The target was a toxin of the VapC family, from a type II toxin-antitoxin system of Alphaproteobacteria, and its sequence may represent one domain of the protein. The site was a largely helical surface with adjoining loops, and the binder was a nanobody.

Target sequence: MMKAPLKGYLLDTVVLVWFINDDPKLSPTVARLIQNTDARVWVSAASAYELSFKYAKGLLPEAEPLVERFKQVKFVYQFEELAISTRAARLAATFERDNTTADPLRNMIAAQAMTEGLVLITVDDCEDLLGLEYLMVGQ

Starting nanobody: EVQLVESGGGLVQAGESLRLSCAASGSLSNAEMVGWYRQPPGKQREGVAAIYPAVGPQYAESVKGRFAISKANAKNTVYLQMNSLRPEDTAVYYCKVYVDGTDYWGQGTQVTVSS

Structure prediction before any mutation:
Amino acid sequence: MMKAPLKGYLLDTVVLVWFINDDPKLSPTVARLIQNTDARVWVSAASAYELSFKYAKGLLPEAEPLVERFKQVKFVYQFEELAISTRAARLAATFERDNTTADPLRNMIAAQAMTEGLVLITVDDCEDLLGLEYLMVGQ
Amino acid sequence: EVQLVESGGGLVQAGESLRLSCAASGSLSNAEMVGWYRQPPGKQREGVAAIYPAVGPQYAESVKGRFAISKANAKNTVYLQMNSLRPEDTAVYYCKVYVDGTDYWGQGTQVTVSS
Repeated sequence: MMKAPLKGYLLDTVVLVWFINDDPKLSPTVARLIQNTDARVWVSAASAYELSFKYAKGLLPEAEPLVERFKQVKFVYQFEELAISTRAARLAATFERDNTTADPLRNMIAAQAMTEGLVLITVDDCEDLLGLEYLMVGQ
Repeated sequence: EVQLVESGGGLVQAGESLRLSCAASGSLSNAEMVGWYRQPPGKQREGVAAIYPAVGPQYAESVKGRFAISKANAKNTVYLQMNSLRPEDTAVYYCKVYVDGTDYWGQGTQVTVSS
């Protein structure tokens, strides 16, 4: 297990949705980490955009708590919101996706983790993103 | 529009050092990323080291403490200092630069580390 990071964890969008819905794809060990860490747990503005967009189109009904009741979710789990800086956005644009997915929002979240010194909890294998500290989850 | 040419590869014994150079045909002052990748025999290409203005030099865990990346803007050149080389460092090494919204790659230089 990684030691608690000084600046906290950043959840990618899939991990956030799995956590809120108790999805078994998120192992109990990681779910307990997110619930019980003394470290800060961050949620990206990129996730907020993606979830609101998909939920409004009926493409992701399980996002309902994160779209309709996010203030309650933040309070219960002590999540903090992370805005996207231009510094993170410009970094994300450099992530050439030679062997990874071409998902701009996932790249944005990874860049936020790098610029803010956060540990990303993600479903993606991010080995090719040098300098990113991450915990790969799911399978 | 930017051409990259790697040099400095060769055959060395384990424990020795090499310095790779990547000469760019254009300015690197505005590059948002410069870096080195490698492709070991029979394996996929993997990242080795990169400089991003946003976060500075970054390294693969396998080379941390042994390799150092640098950029000389006056010479439009990116360097990779490789110390304490191991046989597993054997690969074709590629330079990559991201500038003006475009990725540019070199053709590669062979590094072979014998035991």

Residues are numbered sequentially along each chain, not by an antibody scheme. On the target, the site comprised helix residues Arg87, Arg90, Leu91, Ala93, Thr94, Met114 and Thr115, and loop residues Phe95, Glu96, Leu130 and Gly131. All structures and binding changes described here were computed, and none was measured. Every substitution was made in the nanobody, and each mutant was built from and compared with the reference, the best design up to that point.

The first mutant changed alanine 50 to methionine and tyrosine 52 to histidine, both in CDR2. Ala50 had grazed target Leu130, and Tyr52 had rested against target Leu91. Predicted affinity decreased. No reliable binding pose emerged, but a smaller, more polar ring may have covered the leucine poorly, or methionine may have crowded its neighbours.

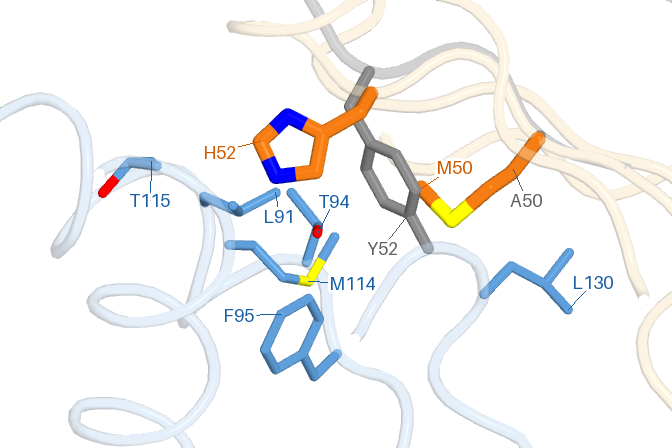
Tyrosine 52 to histidine and alanine 50 to methionine, overlaid on the reference pose near target Leu91 and Leu130, with old side chains gray, new ones orange and target residues blue. These views use one predicted model apiece and draw its polar contacts as dashes; the text follows the consensus of the predictions, so the two can differ.

In CDR3, lysine 96 was changed to arginine and tyrosine 98 to aspartate. The lysine had lightly touched target Thr94 and Glu96, while the tyrosine had lain against target Ala93 and Thr94. The pair was predicted to be deleterious, and the complex could not be modelled with confidence. Aspartate plausibly hurt by replacing a broad ring with a negative charge near an acidic target loop.

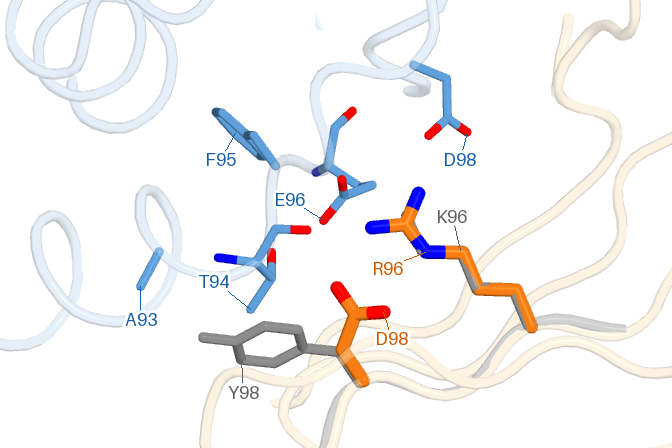
Lysine 96 to arginine and tyrosine 98 to aspartate, overlaid on the reference pose beside target Ala93, Thr94 and Glu96.

Next came tyrosine 52 to phenylalanine with tyrosine 98 to asparagine, at the contacts with target Leu91 and with target Ala93 and Thr94, respectively. Predicted binding was weaker, with no dependable pose. Losing the ring at 98 was the bigger chemical change, although the hydroxyl at 52 might also have mattered.

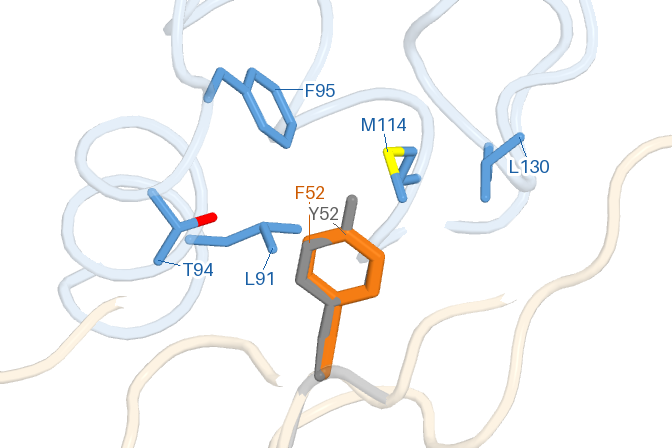
Tyrosine 52 to phenylalanine, overlaid on the reference pose among target Leu91, Phe95 and Met114.

Another mutant combined methionine 33 to histidine, in CDR1, with lysine 96 to tyrosine. Met33 had leaned on target Thr94, and Lys96 had skimmed target Thr94 and Glu96. The result was a predicted loss and an uncertain pose. Stiff rings may have fitted poorly where flexible chains had been, and a positive charge near the target's glutamate was gone.

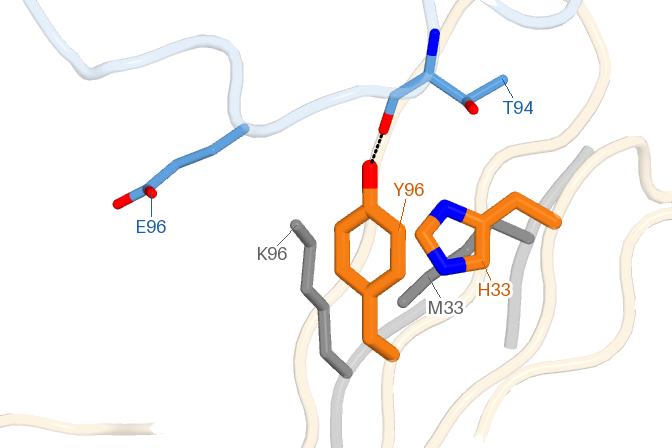
Lysine 96 to tyrosine and methionine 33 to histidine, with target Thr94 and Glu96.

Tyrosine 52 to leucine was then paired with aspartate 103 to phenylalanine, in CDR3. Tyr52 had covered target Leu91, and Asp103 had sat close to the like charge of target Glu96. The modelled interaction got weaker, and the nanobody's placement was unclear. Any relief from charge repulsion was perhaps outweighed by losing the tyrosine or by the bulk of phenylalanine.

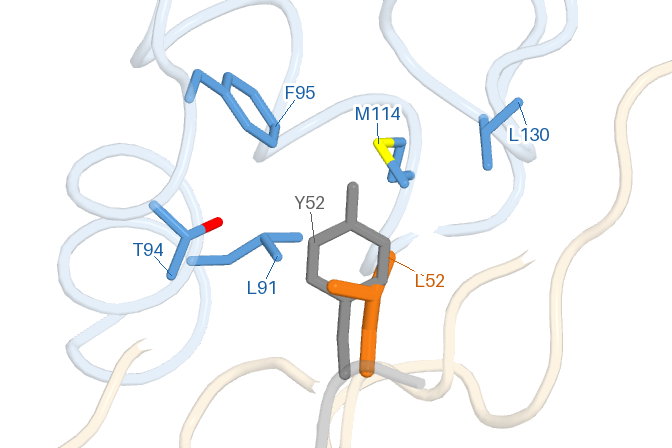
Tyrosine 52 to leucine, with target Leu91, Phe95 and Met114.

Further along CDR2, valine 55 was changed to glutamine and glutamine 58 to serine. Val55 had nestled against target Met114 and Thr115, and Gln58 against target Leu130 and Gly131. Predicted affinity fell. Without a trustworthy pose the cause was uncertain, but glutamine is polar for a contact with methionine, and serine may have been too short to reach the loop.

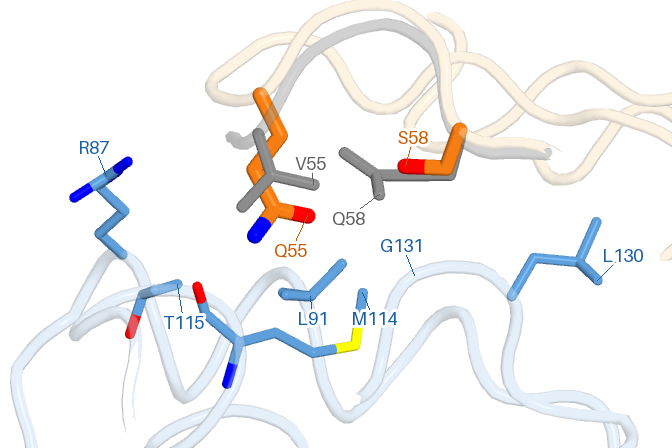
Valine 55 to glutamine and glutamine 58 to serine, overlaid on the reference pose near target Met114, Thr115, Leu130 and Gly131.

The next mutant carried proline 53 to glutamate, in CDR2, and aspartate 103 to threonine. Pro53 had made no consistent target contact, whereas Asp103 had been near target Glu96. A large predicted gain followed, and this mutant became the reference. Glu53 also lacked a consistent contact, and Thr103 only brushed the target's glutamate. Removing the repulsion between like charges was the likeliest explanation, though replacing proline could also have altered CDR2.

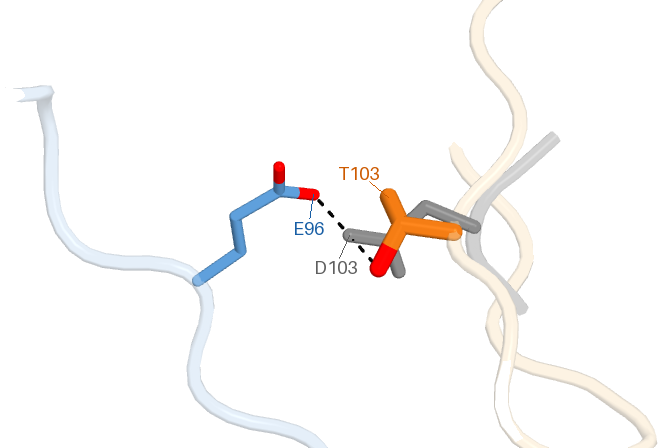
Aspartate 103 to threonine, beside target Glu96.

On that background, alanine 54 was changed to glutamate and tyrosine 98 to tryptophan. Ala54, in CDR2, had touched target Leu91 and formed a backbone hydrogen bond with target Arg87, while Tyr98 had covered target Ala93 and Thr94. Predicted binding was weaker. Yet Glu54 kept the hydrogen bond, pressed against target Arg87, Arg90 and Leu91, and formed a salt bridge with that Arg90. Trp98 retained the tyrosine's partners, and Val55 now reached target Leu91. These contacts did not explain the loss.

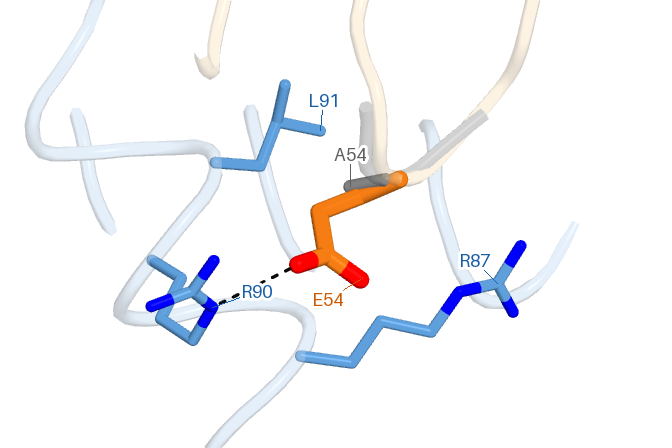
Alanine 54 to glutamate, with target Arg87, Arg90 and Leu91.

Glutamate 32 to aspartate, in CDR1, was tried with tyrosine 98 to phenylalanine. Glu32 had formed a salt bridge with target Arg90, and Tyr98 had met target Ala93 and Thr94. The pair was predicted to be beneficial and was carried forward. Both new residues kept those interactions, and the nanobody's Lys96 gained a hydrogen bond to the backbone of target Thr94. The trimmed side chains may have let the surfaces settle closer, though neither could be credited alone.

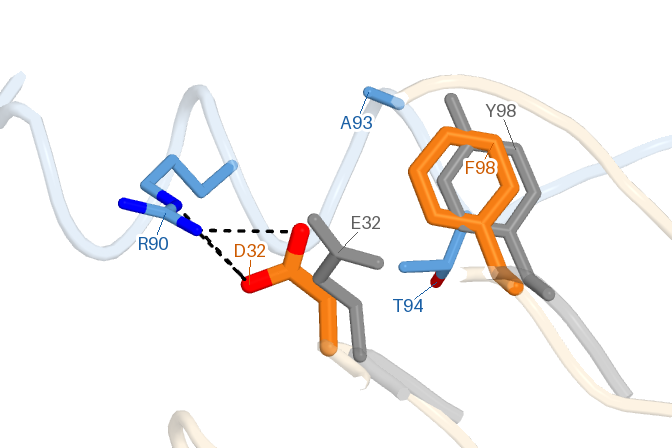
Tyrosine 98 to phenylalanine and glutamate 32 to aspartate, with target Arg90, Ala93 and Thr94.

Then methionine 33 was changed to glutamate and threonine 103 to arginine. The methionine had rested on target Thr94, and the threonine had scarcely reached target Glu96. Predicted affinity increased, making this the new reference. Glu33 stayed on target Thr94. Arg103 lay against target Glu96, formed a salt bridge with it and hydrogen-bonded to the backbone of target Ala93. A long, positive side chain probably suited this acidic spot, although Glu33 may have contributed.

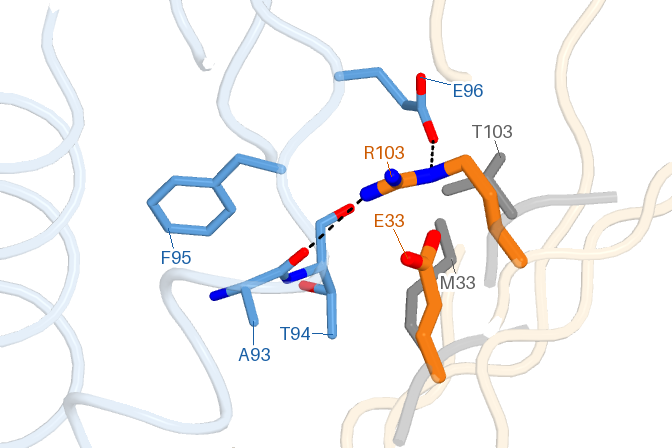
Threonine 103 to arginine and methionine 33 to glutamate, with target Ala93, Thr94 and Glu96.

Alanine 50 to valine came with phenylalanine 98 to tyrosine. Ala50 had been at the fringe of target Leu130, and Phe98 had sat on target Ala93 and Thr94. The modelled interaction weakened. Val50 made fuller contact with target Leu130, Tyr98 kept the same partners, and Tyr52 gained contact with target Met114. The contacts offered no clear cause, but the result fitted a preference for a ring without a hydroxyl at 98.

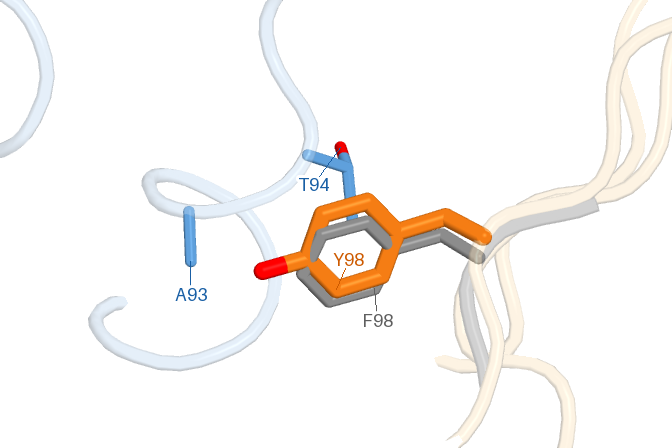
Phenylalanine 98 to tyrosine, over target Ala93 and Thr94.

Alanine 54 to glutamate returned, now with glutamine 58 to leucine. Ala54 had contacted target Arg87 and Leu91, and Gln58 had contacted target Leu130 and Gly131. Predicted affinity decreased sharply. Leu58 kept its partners, and Glu54 formed a salt bridge with target Arg87, but the backbone hydrogen bond and Leu91 contact at 54 disappeared. Val55 also lost touch with target Met114. The larger residue may have displaced CDR2, at a cost that a salt bridge could not repay.

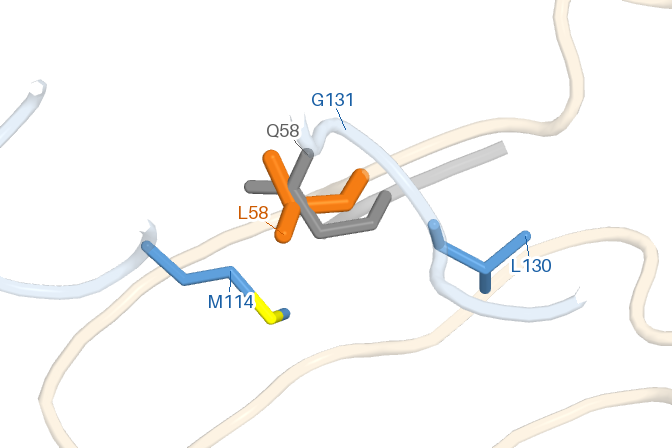
Glutamine 58 to leucine, with target Met114, Leu130 and Gly131.

Also in CDR2, tyrosine 52 was changed to valine and tyrosine 59 to isoleucine. The former had lain on target Leu91, and the latter had only grazed target Leu130. There was a large predicted loss, and no convincing pose. Valine was probably too small to stand in for the ring at 52.

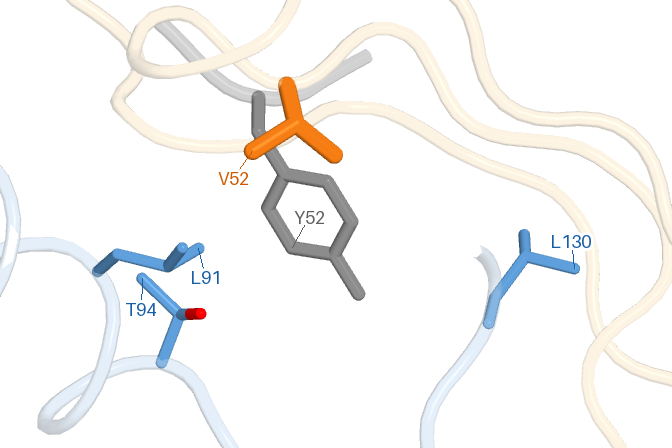
Tyrosine 52 to valine, with target Leu91, Thr94 and Leu130.

Tyrosine 52 to serine and phenylalanine 98 to leucine altered the rings that had met target Leu91 and target Ala93 and Thr94, respectively. Predicted binding was much weaker. The pose was unreliable, but both substitutions removed flat surface that had presumably helped to seat the nanobody on the helix.

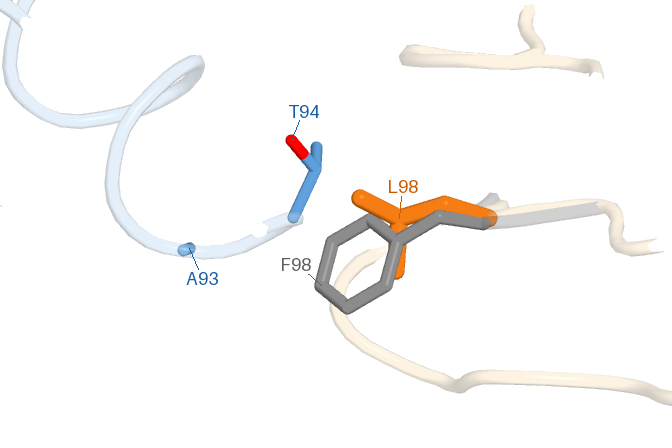
Phenylalanine 98 to leucine, overlaid on the reference pose at target Ala93 and Thr94.

Phenylalanine 98 to leucine was also combined with aspartate 32 to threonine. Phe98 had covered target Ala93 and Thr94, and Asp32 had paired with target Arg90. This was predicted to be strongly deleterious, and the binding mode was left unresolved. Threonine cannot form a salt bridge, and leucine may have been a poor replacement for the ring.

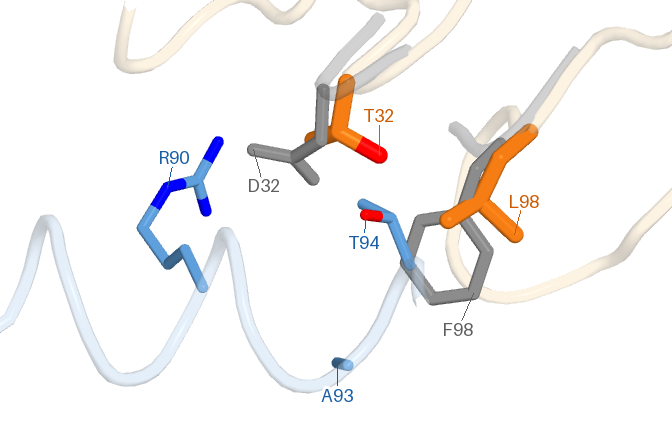
Phenylalanine 98 to leucine and aspartate 32 to threonine, with target Arg90, Ala93 and Thr94.

Valine 55 to isoleucine was made alongside tyrosine 59 to threonine. Val55 had fitted against target Met114 and Thr115, while Tyr59 had just brushed target Leu130. The pair was predicted to be roughly neutral, and the reference was kept. Ile55 held the same contacts and added target Leu91, and Thr59 remained peripheral. The patch seemed to tolerate a slightly larger hydrophobic residue, and 59 appeared not to need a ring.

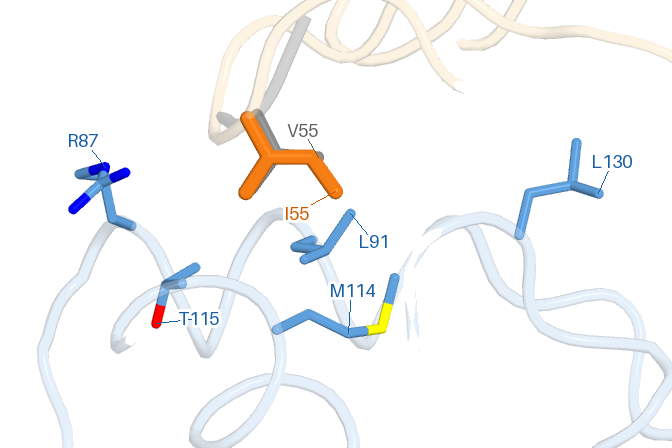
Valine 55 to isoleucine, with target Leu91, Met114 and Thr115.

Aspartate 32 to glutamate accompanied tyrosine 52 to serine. Asp32 had been salt-bridged to target Arg90, and Tyr52 had rested on target Leu91. The modelled interaction got far weaker. Glu32 kept the salt bridge and Glu53 gained one to the same arginine, but Ser52 hardly reached the leucine, and the nanobody's Lys96 lost its salt bridge with target Glu96. Extra charge pairing apparently could not replace the tyrosine's packing.

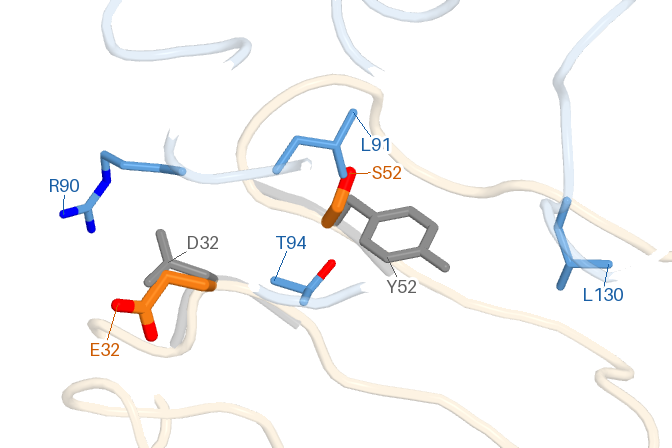
Aspartate 32 to glutamate and tyrosine 52 to serine, with target Arg90 and Leu91.

Glutamate 33 to glutamine was joined by glutamine 58 to methionine. Glu33 had touched target Thr94, and Gln58 had lain along target Leu130 and Gly131. Predicted affinity decreased. Both replacements kept the same partners, so the contacts did not reveal whether the lost charge at 33 or the lost amide at 58 mattered.

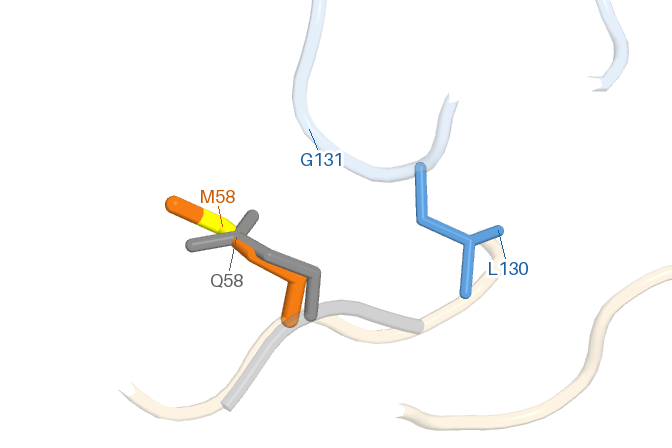
Glutamine 58 to methionine, beside target Leu130 and Gly131.

The best design overall carried glutamate 32 to aspartate, methionine 33 to glutamate, proline 53 to glutamate, tyrosine 98 to phenylalanine and aspartate 103 to arginine, the last by way of threonine. Its predicted binding was far stronger than that of the starting nanobody, and its interface was modelled with confidence.

Final nanobody: EVQLVESGGGLVQAGESLRLSCAASGSLSNADEVGWYRQPPGKQREGVAAIYEAVGPQYAESVKGRFAISKANAKNTVYLQMNSLRPEDTAVYYCKVFVDGTRYWGQGTQVTVSS

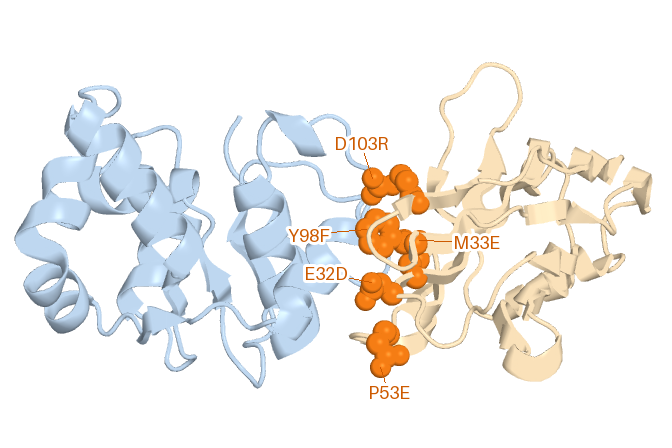
The whole final complex, with the target pale blue, the nanobody pale orange and side chains that differ from the start shown as orange spheres.

Taken together, the predictions favored complementary charges on either side of a closely packed centre. Target Glu96 was best met by the nanobody's Lys96 and Arg103, which also hydrogen-bonded to the target backbone, with framework residues Tyr37 and Trp105 lying against the glutamate. Target Arg90 was best met by an acid at 32, preferably aspartate.

In the centre, the models favored tyrosine at 52 on target Leu91, phenylalanine at 98 on target Ala93 and Thr94, and glutamate at 33 against that threonine. Along CDR2, they favored alanine at 50 and 54, valine or isoleucine at 55 against target Met114 and Thr115, and glutamine at 58 against target Leu130 and Gly131.

Because substitutions came in pairs, each preference remained an inference. The predictions argued against a negative charge at 103, replacing Tyr52, giving up the ring at 98 and introducing glutamate at 54, even where it formed a new salt bridge.